The target was the bacterial crossover junction endodeoxyribonuclease RuvC.

Target sequence: MALDLSLNSTGYAVLDWDSTLNKATVIELGHIDNKKQGRMKWSHGQKLTRIESIINCVIENHNVHTVVREKGVTRFNRATQVIFRVVGVTDLLIWKQLEVTVNEIGITEAKKLITGNGKAEKTEVAAKVQDFLTESVEFAVDDESDAVAVGVAYCLKLEGENKLNG

Starting nanobody (numbered sequentially along the chain): QVQLVESGGGLVQPGGSLRLSCAASGSISYILGMGWYRQAPGEQRESVASMLSGGIALYADSVKGRFTISRDNAKNTVALQMNSLKPEDTAVYYCHADVGYLRRSREYWGQGTQVTVSS

Co-folded model of the target and the binder:
């Protein structure tokens, strides 16, 4: 399972990687919308509860063995502080349910693996990632394409490491 | 193809009660969540209550303690018990479901049902 963590719009993808084809089959794809709705606003605790519950439901309905997310930045600003709260909740959930450590991949490395350009725009990444899928998919939001990109790039990274070691 | 069938709604006096019900039918793999939204004239649609797959209920602050969301044993049905209704609860109420599928999750909406709270 691949995650693009965000308090307001977490993307998730369940992928089945075929190392013979160097392609993924998208088993499930979605996002968690916690954005303000009119005057209604979820508290941070309610937003985290939604993320935890939905990701757990996806895990319970699929055979998830490996989880990967985008590697967090180390800068202390409000955006990174909020993201690390989501990281903490999801790391705890994944350990309790699967007893695995969540893997990480950097955004520059993921872009380079998918497009050949570590500075590629999101639109180029979303277009090029389709070349690594067994069937074309529609992305409802960028967070879905980012999650698929994280998962595909991680699988490509593992394939490259296996060839060097093996 | 998922269909949401709503029932309940109508005209009530302030302090009255209504019960909305919604059933999901069709080709359902699994339900990630079901809930209720509302939209008053001239306002944006807003979440009222959400029932998550694990049985956790979330409420907007404006309805907490007055509204109760519950899930039927069928797991594909949710109800909203609305007590101590106020004129500001007047809106069109929409059933909403998040459904897991092969390829991608999808959200579905009911047709809406009018709730009017007036003397």
């Amino acid at each position: 399972m691949a995650l693009d963590l965000s308090l307001n719009s977490t993307g998730y993808a369940v992928l089945d990687w075929d190392s013979t084809l160097n392609k993924a089959t998208v088993i499930e794809l979605g996002h968690i919308d916690n954005k303000k709705q009119g005057r209604m606003k979820w508290s941070h605790g309610q937003k985290l509860t939604r993320i935890e519950s939905i990701i757990n439901c996806v895990i319970e309905n699929h055979n998830v063995h490996t989880v990967v997310r985008e590697k967090g930045v180390t800068r202390f600003n409000r955006a990174t502080q909020v993201i690390f709260r989501v990281v903490g909740v999801t790391d705890l959930l994944i350990w309790k349910q699967l007893e695995v450590t969540v893997n990480e991949i950097g955004i520059t490395e993921a872009k380079k693996l998918i497009t050949g350009n570590g500075k590629a725009e999101k639109t180029e990444v979303a277009a090029k990632v389709q070349d690594f899928l067994t069937e074309s998919v529609e992305f409802a939001v960028d967070d879905e394409s980012d999650a698929v990109a994280v998962g595909v790039a991680y699988c490509l990274k593992l394939e490259g490491e296996n060839k060097l070691n093996g | 193809q998922v269909q949401l069938v709503e029932s309940g709604g109508g005209l009530v006096q302030p302090g009255g009660s209504l019960r909305l019900s919604c059933a999901a039918s069709g080709s359902i793999s699994y339900i990630l969540g079901m809930g209720w939204y509302r939209q008053a004239p001239g306002e944006q649609r807003e979440s009222v209550a959400s029932m998550l797959s694990g049985g956790i209920a979330l409420y907007a602050d404006s309805v907490k303690g007055r509204f109760t969301i519950s899930r039927d044993n069928a797991k594909n049905t949710v109800a909203l018990q609305m007590n101590s209704l106020k004129p500001e609860d007047t809106a069109v109420y929409y059933c909403h479901a998040d459904v897991g599928y092969l390829r991608r999750s999808r959200e579905y909406w009911g047709q809406g049902t009018q709730v009017t709270v007036s003397s």

All structures and outcomes below came from computational prediction of the binding interface, not from measurement.

## Trial 1

Binder CDR3 residues were mutated, Val99 to Leu and Ser105 to Lys. Val99 had no steady contact, while Ser105 hydrogen-bonded to target Tyr12 and the Leu29 backbone. Upon these mutations, the complex was predicted to form more readily, and this design became the baseline. Neither new residue made steady contact, but binder Arg106 bonded to target Tyr12 and the His31 backbone, and binder Arg103 lost several bonds. The gain may have reflected loop rearrangement.

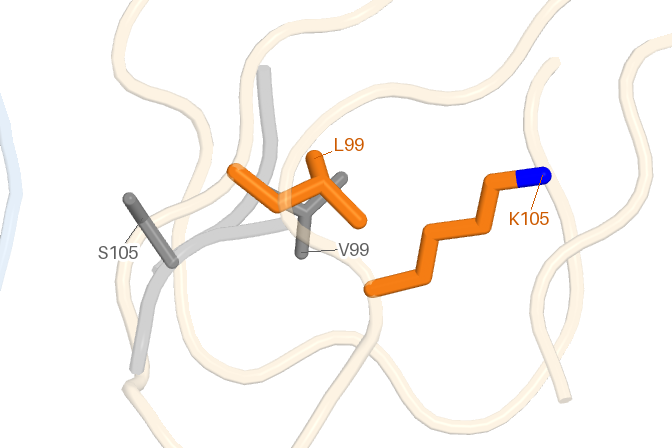
Ser105 to Lys and Val99 to Leu, with old side chains gray, new ones orange, and no target residue (otherwise blue) near enough to draw. Dashes in these pictures mark polar contacts in a single prediction; the text follows the consensus of the predictions, so the two can differ.

## Trial 2

The mutations were Ser53 to Ala in CDR2, and Asp98 to Glu and Gly100 to Val in CDR3. Binder Ser53 had rested against target Cys57, Asp98 had no steady partner, and Gly100 grazed target Glu28. With these in place, predicted binding rose, and all were carried into the new baseline. Ala53 stayed on Cys57, Glu98 formed a salt bridge with target Arg50, and Val100 packed against Glu28. Longer reach and added surface probably helped, although no mutation was tested alone.

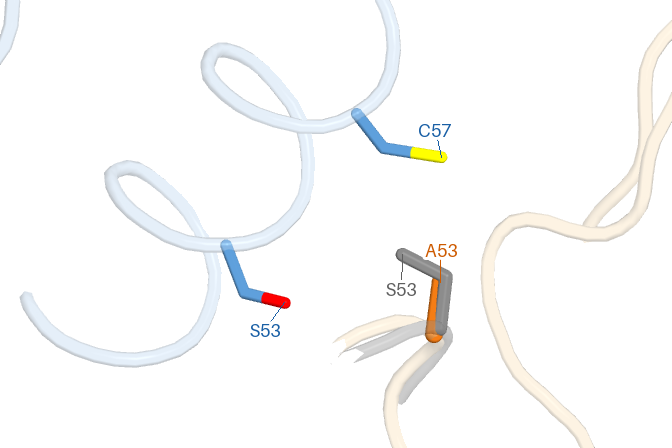
Binder Ser53 to Ala, beside target Ser53 and Cys57.

## Trial 3

Binder Tyr30 (CDR1) was changed to Leu, Leu52 (CDR2) to Gln and Glu98 to Asp. Tyr30 had hydrogen-bonded to target Glu28 and lain against Glu28, Cys57 and Asn61. Leu52 had covered target Thr49, Arg50 and Ser53, and Glu98 had paired with Arg50. The mutant was expected to attach less firmly and was dropped. Asp98 kept the salt bridge, so Leu30 losing Glu28 and Gln52 losing Thr49 were likelier causes.

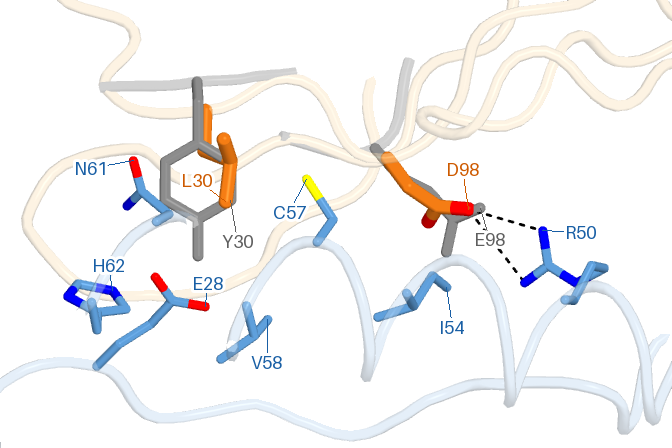
Tyr30 to Leu and Glu98 to Asp, with target Glu28, Arg50, Cys57 and Asn61.

## Trial 4

This trial combined binder Tyr30 to Val, Glu98 to Gln and Arg103 to Pro. Tyr30 and Glu98 had held target Glu28 and Arg50, respectively, while Arg103 (CDR3) lay on target Ile27 and bonded backbone to backbone with Leu29. Against the baseline, the computed outcome was strongly negative. The pose shifted: Val30 touched only Asn61, neutral Gln98 bonded to the target His31 backbone instead, and Pro103 had no steady contact. Proline lacks a backbone NH, which may have disrupted pairing with the target strand.

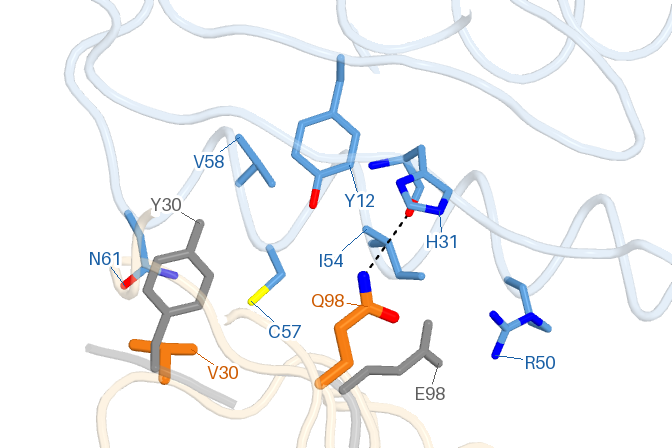
Tyr30 to Val and Glu98 to Gln, with target His31, Arg50 and Asn61.

## Trial 5

Binder Ala53 was mutated to Val, Gly54 to Leu and Arg104 to Lys. Ala53 had touched target Cys57, Gly54 had brushed target Ser53, and Arg104 had bonded to target Glu144 and the Glu138 backbone. Modeling suggested that the binder lost affinity, and the baseline stood. Val53 and Lys104 preserved their contacts, and Leu54 only skimmed target Ser53 and Asn56, leaving the loss unexplained.

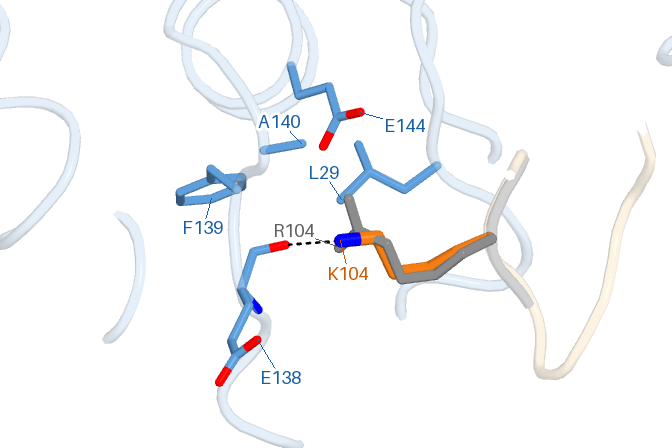
Arg104 to Lys, with target Glu138 and Glu144.

## Trial 6

The binder mutations were Ile31 to Pro and Lys105 to Arg. Ile31 had grazed target Cys57. In the current baseline, Lys105 lay against target Tyr12 and His31 and bonded to the Leu29 and His31 backbones. The pair weakened the predicted interaction and was discarded. Pro31 still grazed Cys57 and Arg105 kept the backbone bonds, but packing at position 105 disappeared, as did binder Ala53's contact with Cys57. Either loss could have contributed.

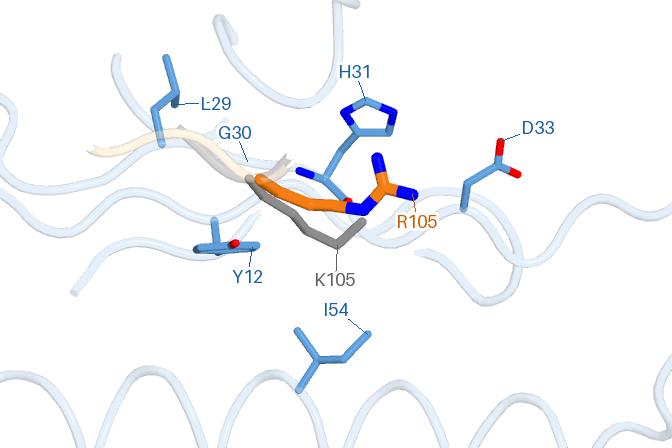
Lys105 to Arg, with target Tyr12, Leu29 and His31.

## Trial 7

Binder Leu99, without a steady partner, was returned to Val, and Lys105, on target Tyr12, Leu29 and His31, to Ser. The complex was predicted to form about as readily, and the baseline was kept. Val99 made no steady contact, and Ser105 retained the backbone bonds without the packing. The first trial's mutations therefore seemed dispensable in this background.

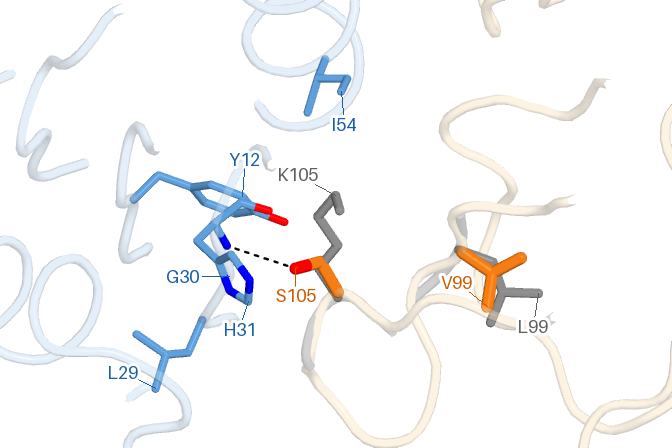
Lys105 to Ser and Leu99 to Val, with target Tyr12, Leu29 and His31.

## Trial 8

Binder Leu52, on target Thr49, Arg50 and Ser53, was changed to Tyr, and Arg103, on target Ile27 and Leu29, to Val. Predicted binding stayed about level, so neither was adopted. Tyr52 traded Thr49 for target Ile54 and hydrogen-bonded to Arg50. Val103 reproduced the arginine's contacts, suggesting that charge was unnecessary there.

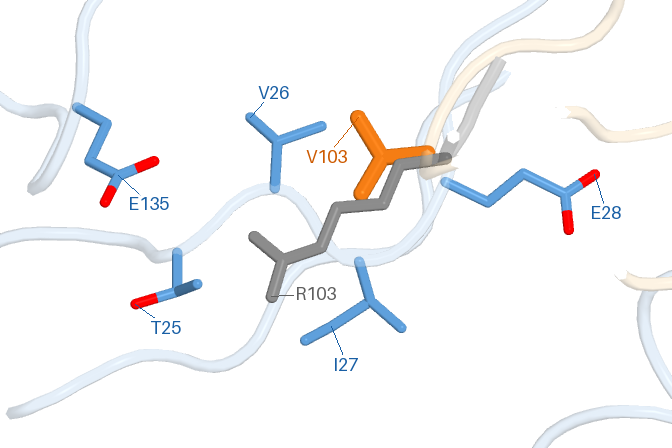
Arg103 to Val, with target Ile27 and Glu135.

## Trial 9

Binder Tyr30 was mutated to Gln and Lys105 to Tyr. They had engaged target Glu28, Cys57 and Asn61, and Tyr12, Leu29 and His31, respectively. The mutant was expected to attach far less firmly and was set aside. Gln30 bonded to Asn61 but lost Glu28. Tyr105 packed against target Gly30 and His31 but lost Tyr12 and the His31 backbone bond. Both sites plausibly contributed.

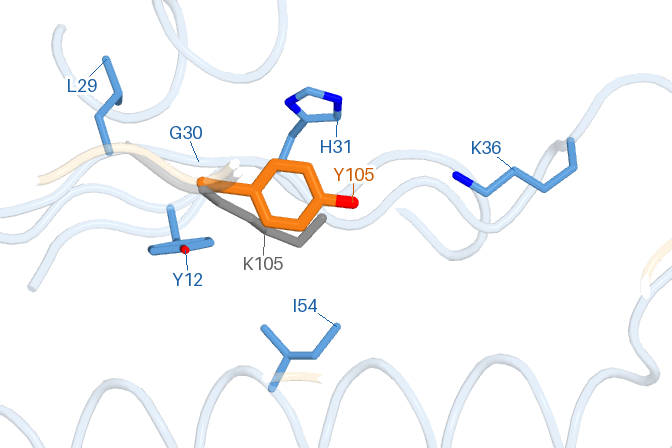
Lys105 to Tyr, with target Leu29, Gly30 and His31.

## Trial 10

Binder Tyr30, spanning target Glu28, Cys57 and Asn61, was changed to Asn, and Ala53, on Cys57, to Val. The computed outcome was strongly negative, leaving the baseline unchanged. Val53 kept its contact, whereas Asn30 only brushed Asn61. Val53 had accompanied a smaller loss in trial 5, which pointed toward the missing tyrosine.

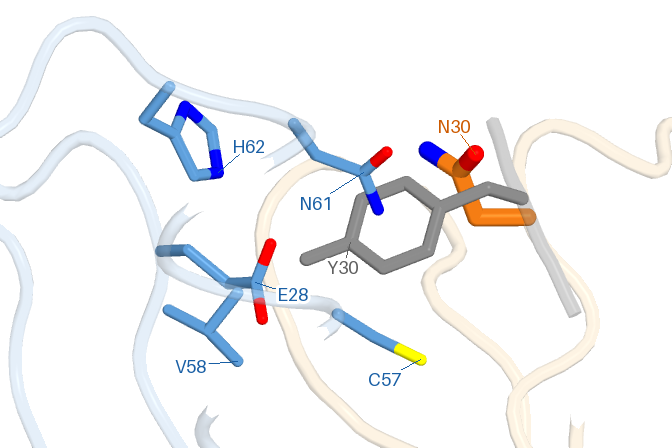
Tyr30 to Asn, with target Glu28, Cys57 and Asn61.

## Trial 11

The binder mutations were Tyr30 to Phe, Ile31 to Phe and Glu98 to Leu. The old residues had bonded to target Glu28, grazed Cys57 and paired with Arg50, respectively. Modeling suggested a large loss of affinity, and the design was dropped. No reliable pose emerged, so contacts could not be assigned. Removing the hydroxyl, adding bulk or removing the charge might each have mattered.

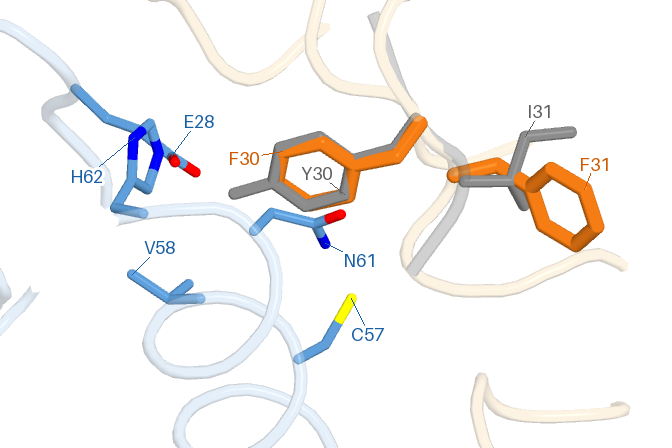
Tyr30 to Phe and Ile31 to Phe, with target Glu28, Cys57 and Asn61.

## Trial 12

Binder Leu52 and Leu58 were each changed to Ile, and Arg104 to Lys. The leucines had covered the target helix between Gln46 and Ser53, and Arg104 had held target Glu138 and Glu144. These mutations left the predicted interaction essentially unchanged and were not retained. Ile58 kept its contacts, Ile52 lost target Thr49, and Lys104 lost the Glu144 salt bridge. Neither lost contact appeared essential.

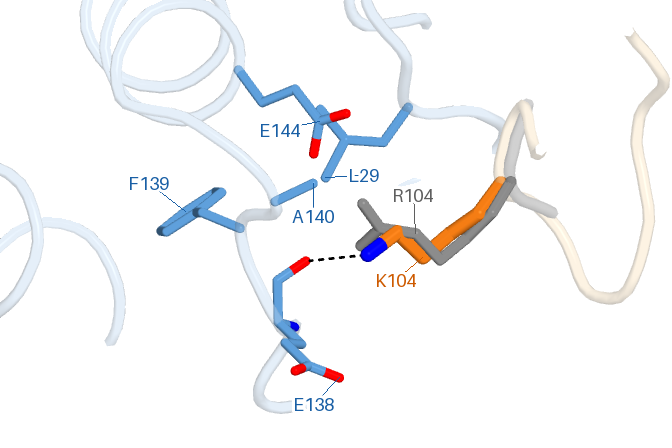
Arg104 to Lys, with target Glu138 and Glu144.

## Trial 13

Binder Leu58, on target Gln46 and Arg50, was mutated to Phe, and Val100, on target Glu28, to Asp. The complex was predicted to form less readily, so the baseline remained. Phe58 added target Thr49, but Asp100 placed a negative charge beside Glu28. Binder Tyr30 stopped packing against Glu28, and binder Tyr59 lost its backbone bond to Gln46. Charge repulsion was a likely contributor.

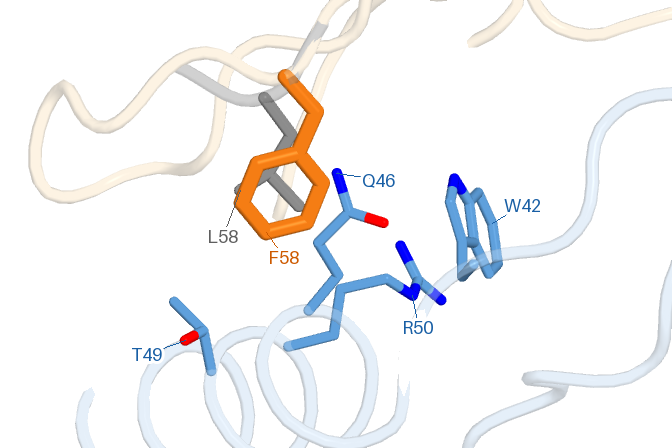
Leu58 to Phe, with target Gln46, Thr49 and Arg50.

## Trial 14

Binder Tyr30, on target Glu28, Cys57 and Asn61, was changed to Thr, and Arg103, on target Ile27 and Leu29, to Leu. Predicted binding fell sharply, and neither was kept. Leu103 preserved its contacts, while Thr30 only hydrogen-bonded to Asn61. Since valine had been tolerated at 103, the shortened side chain at 30 was the likelier cause.

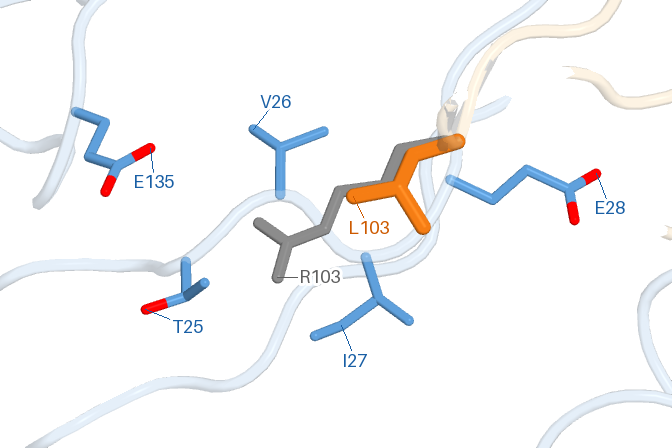
Arg103 to Leu, with target Ile27 and Glu135.

## Trial 15

The binder mutations were Ile31 to Leu, Glu98 to Asp and Lys105 to Arg. Ile31 had brushed target Cys57, Glu98 had paired with Arg50, and Lys105 had engaged Tyr12, Leu29 and His31. The mutant was expected to attach far less firmly and was discarded. Leu31 still brushed Cys57, but Asp98, unlike in trial 3, made no salt bridge. Arg105 lost the Leu29 bond and approached Arg50, so an attraction had probably given way to repulsion.

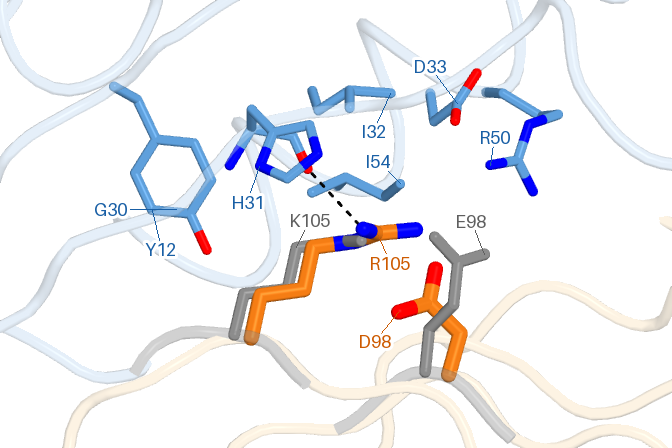
Lys105 to Arg and Glu98 to Asp, with target His31 and Arg50.

## Final design

The best design was that of trial 2, with Ala53, Glu98, Leu99, Val100 and Lys105. It was predicted to bind far better than the start, with a confidently modeled interface.

Final sequence: QVQLVESGGGLVQPGGSLRLSCAASGSISYILGMGWYRQAPGEQRESVASMLAGGIALYADSVKGRFTISRDNAKNTVALQMNSLKPEDTAVYYCHAELVYLRRKREYWGQGTQVTVSS

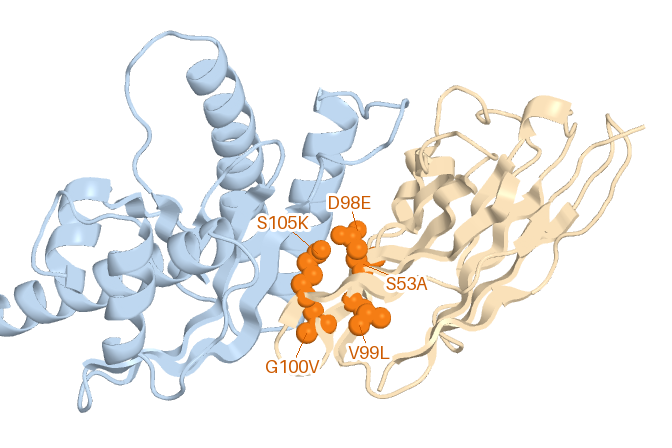
The final complex, with the target pale blue, the binder pale orange and side chains differing from the start as orange spheres.

The predictions favored binder Tyr30, whose ring and hydroxyl linked target Glu28 to the helix bearing Cys57 and Asn61. Every design replacing it fared worse, though always alongside other mutations. They also favored Glu98 opposite target Arg50, a nonpolar residue at binder position 100 against Glu28, and hydrophobic side chains at 52 and 58 along the target helix, with small Ala53 nearby.

Binder residues 103 and 105 paired with the target strand around Leu29 mainly through their backbones, tolerating Val and Ser respectively, while Arg104 or Lys104 faced target Glu138 and Glu144. The predictions disfavored designs with proline at 31 or 103, added bulk at 53 and 54, an acid at 100, or Arg or Tyr at 105.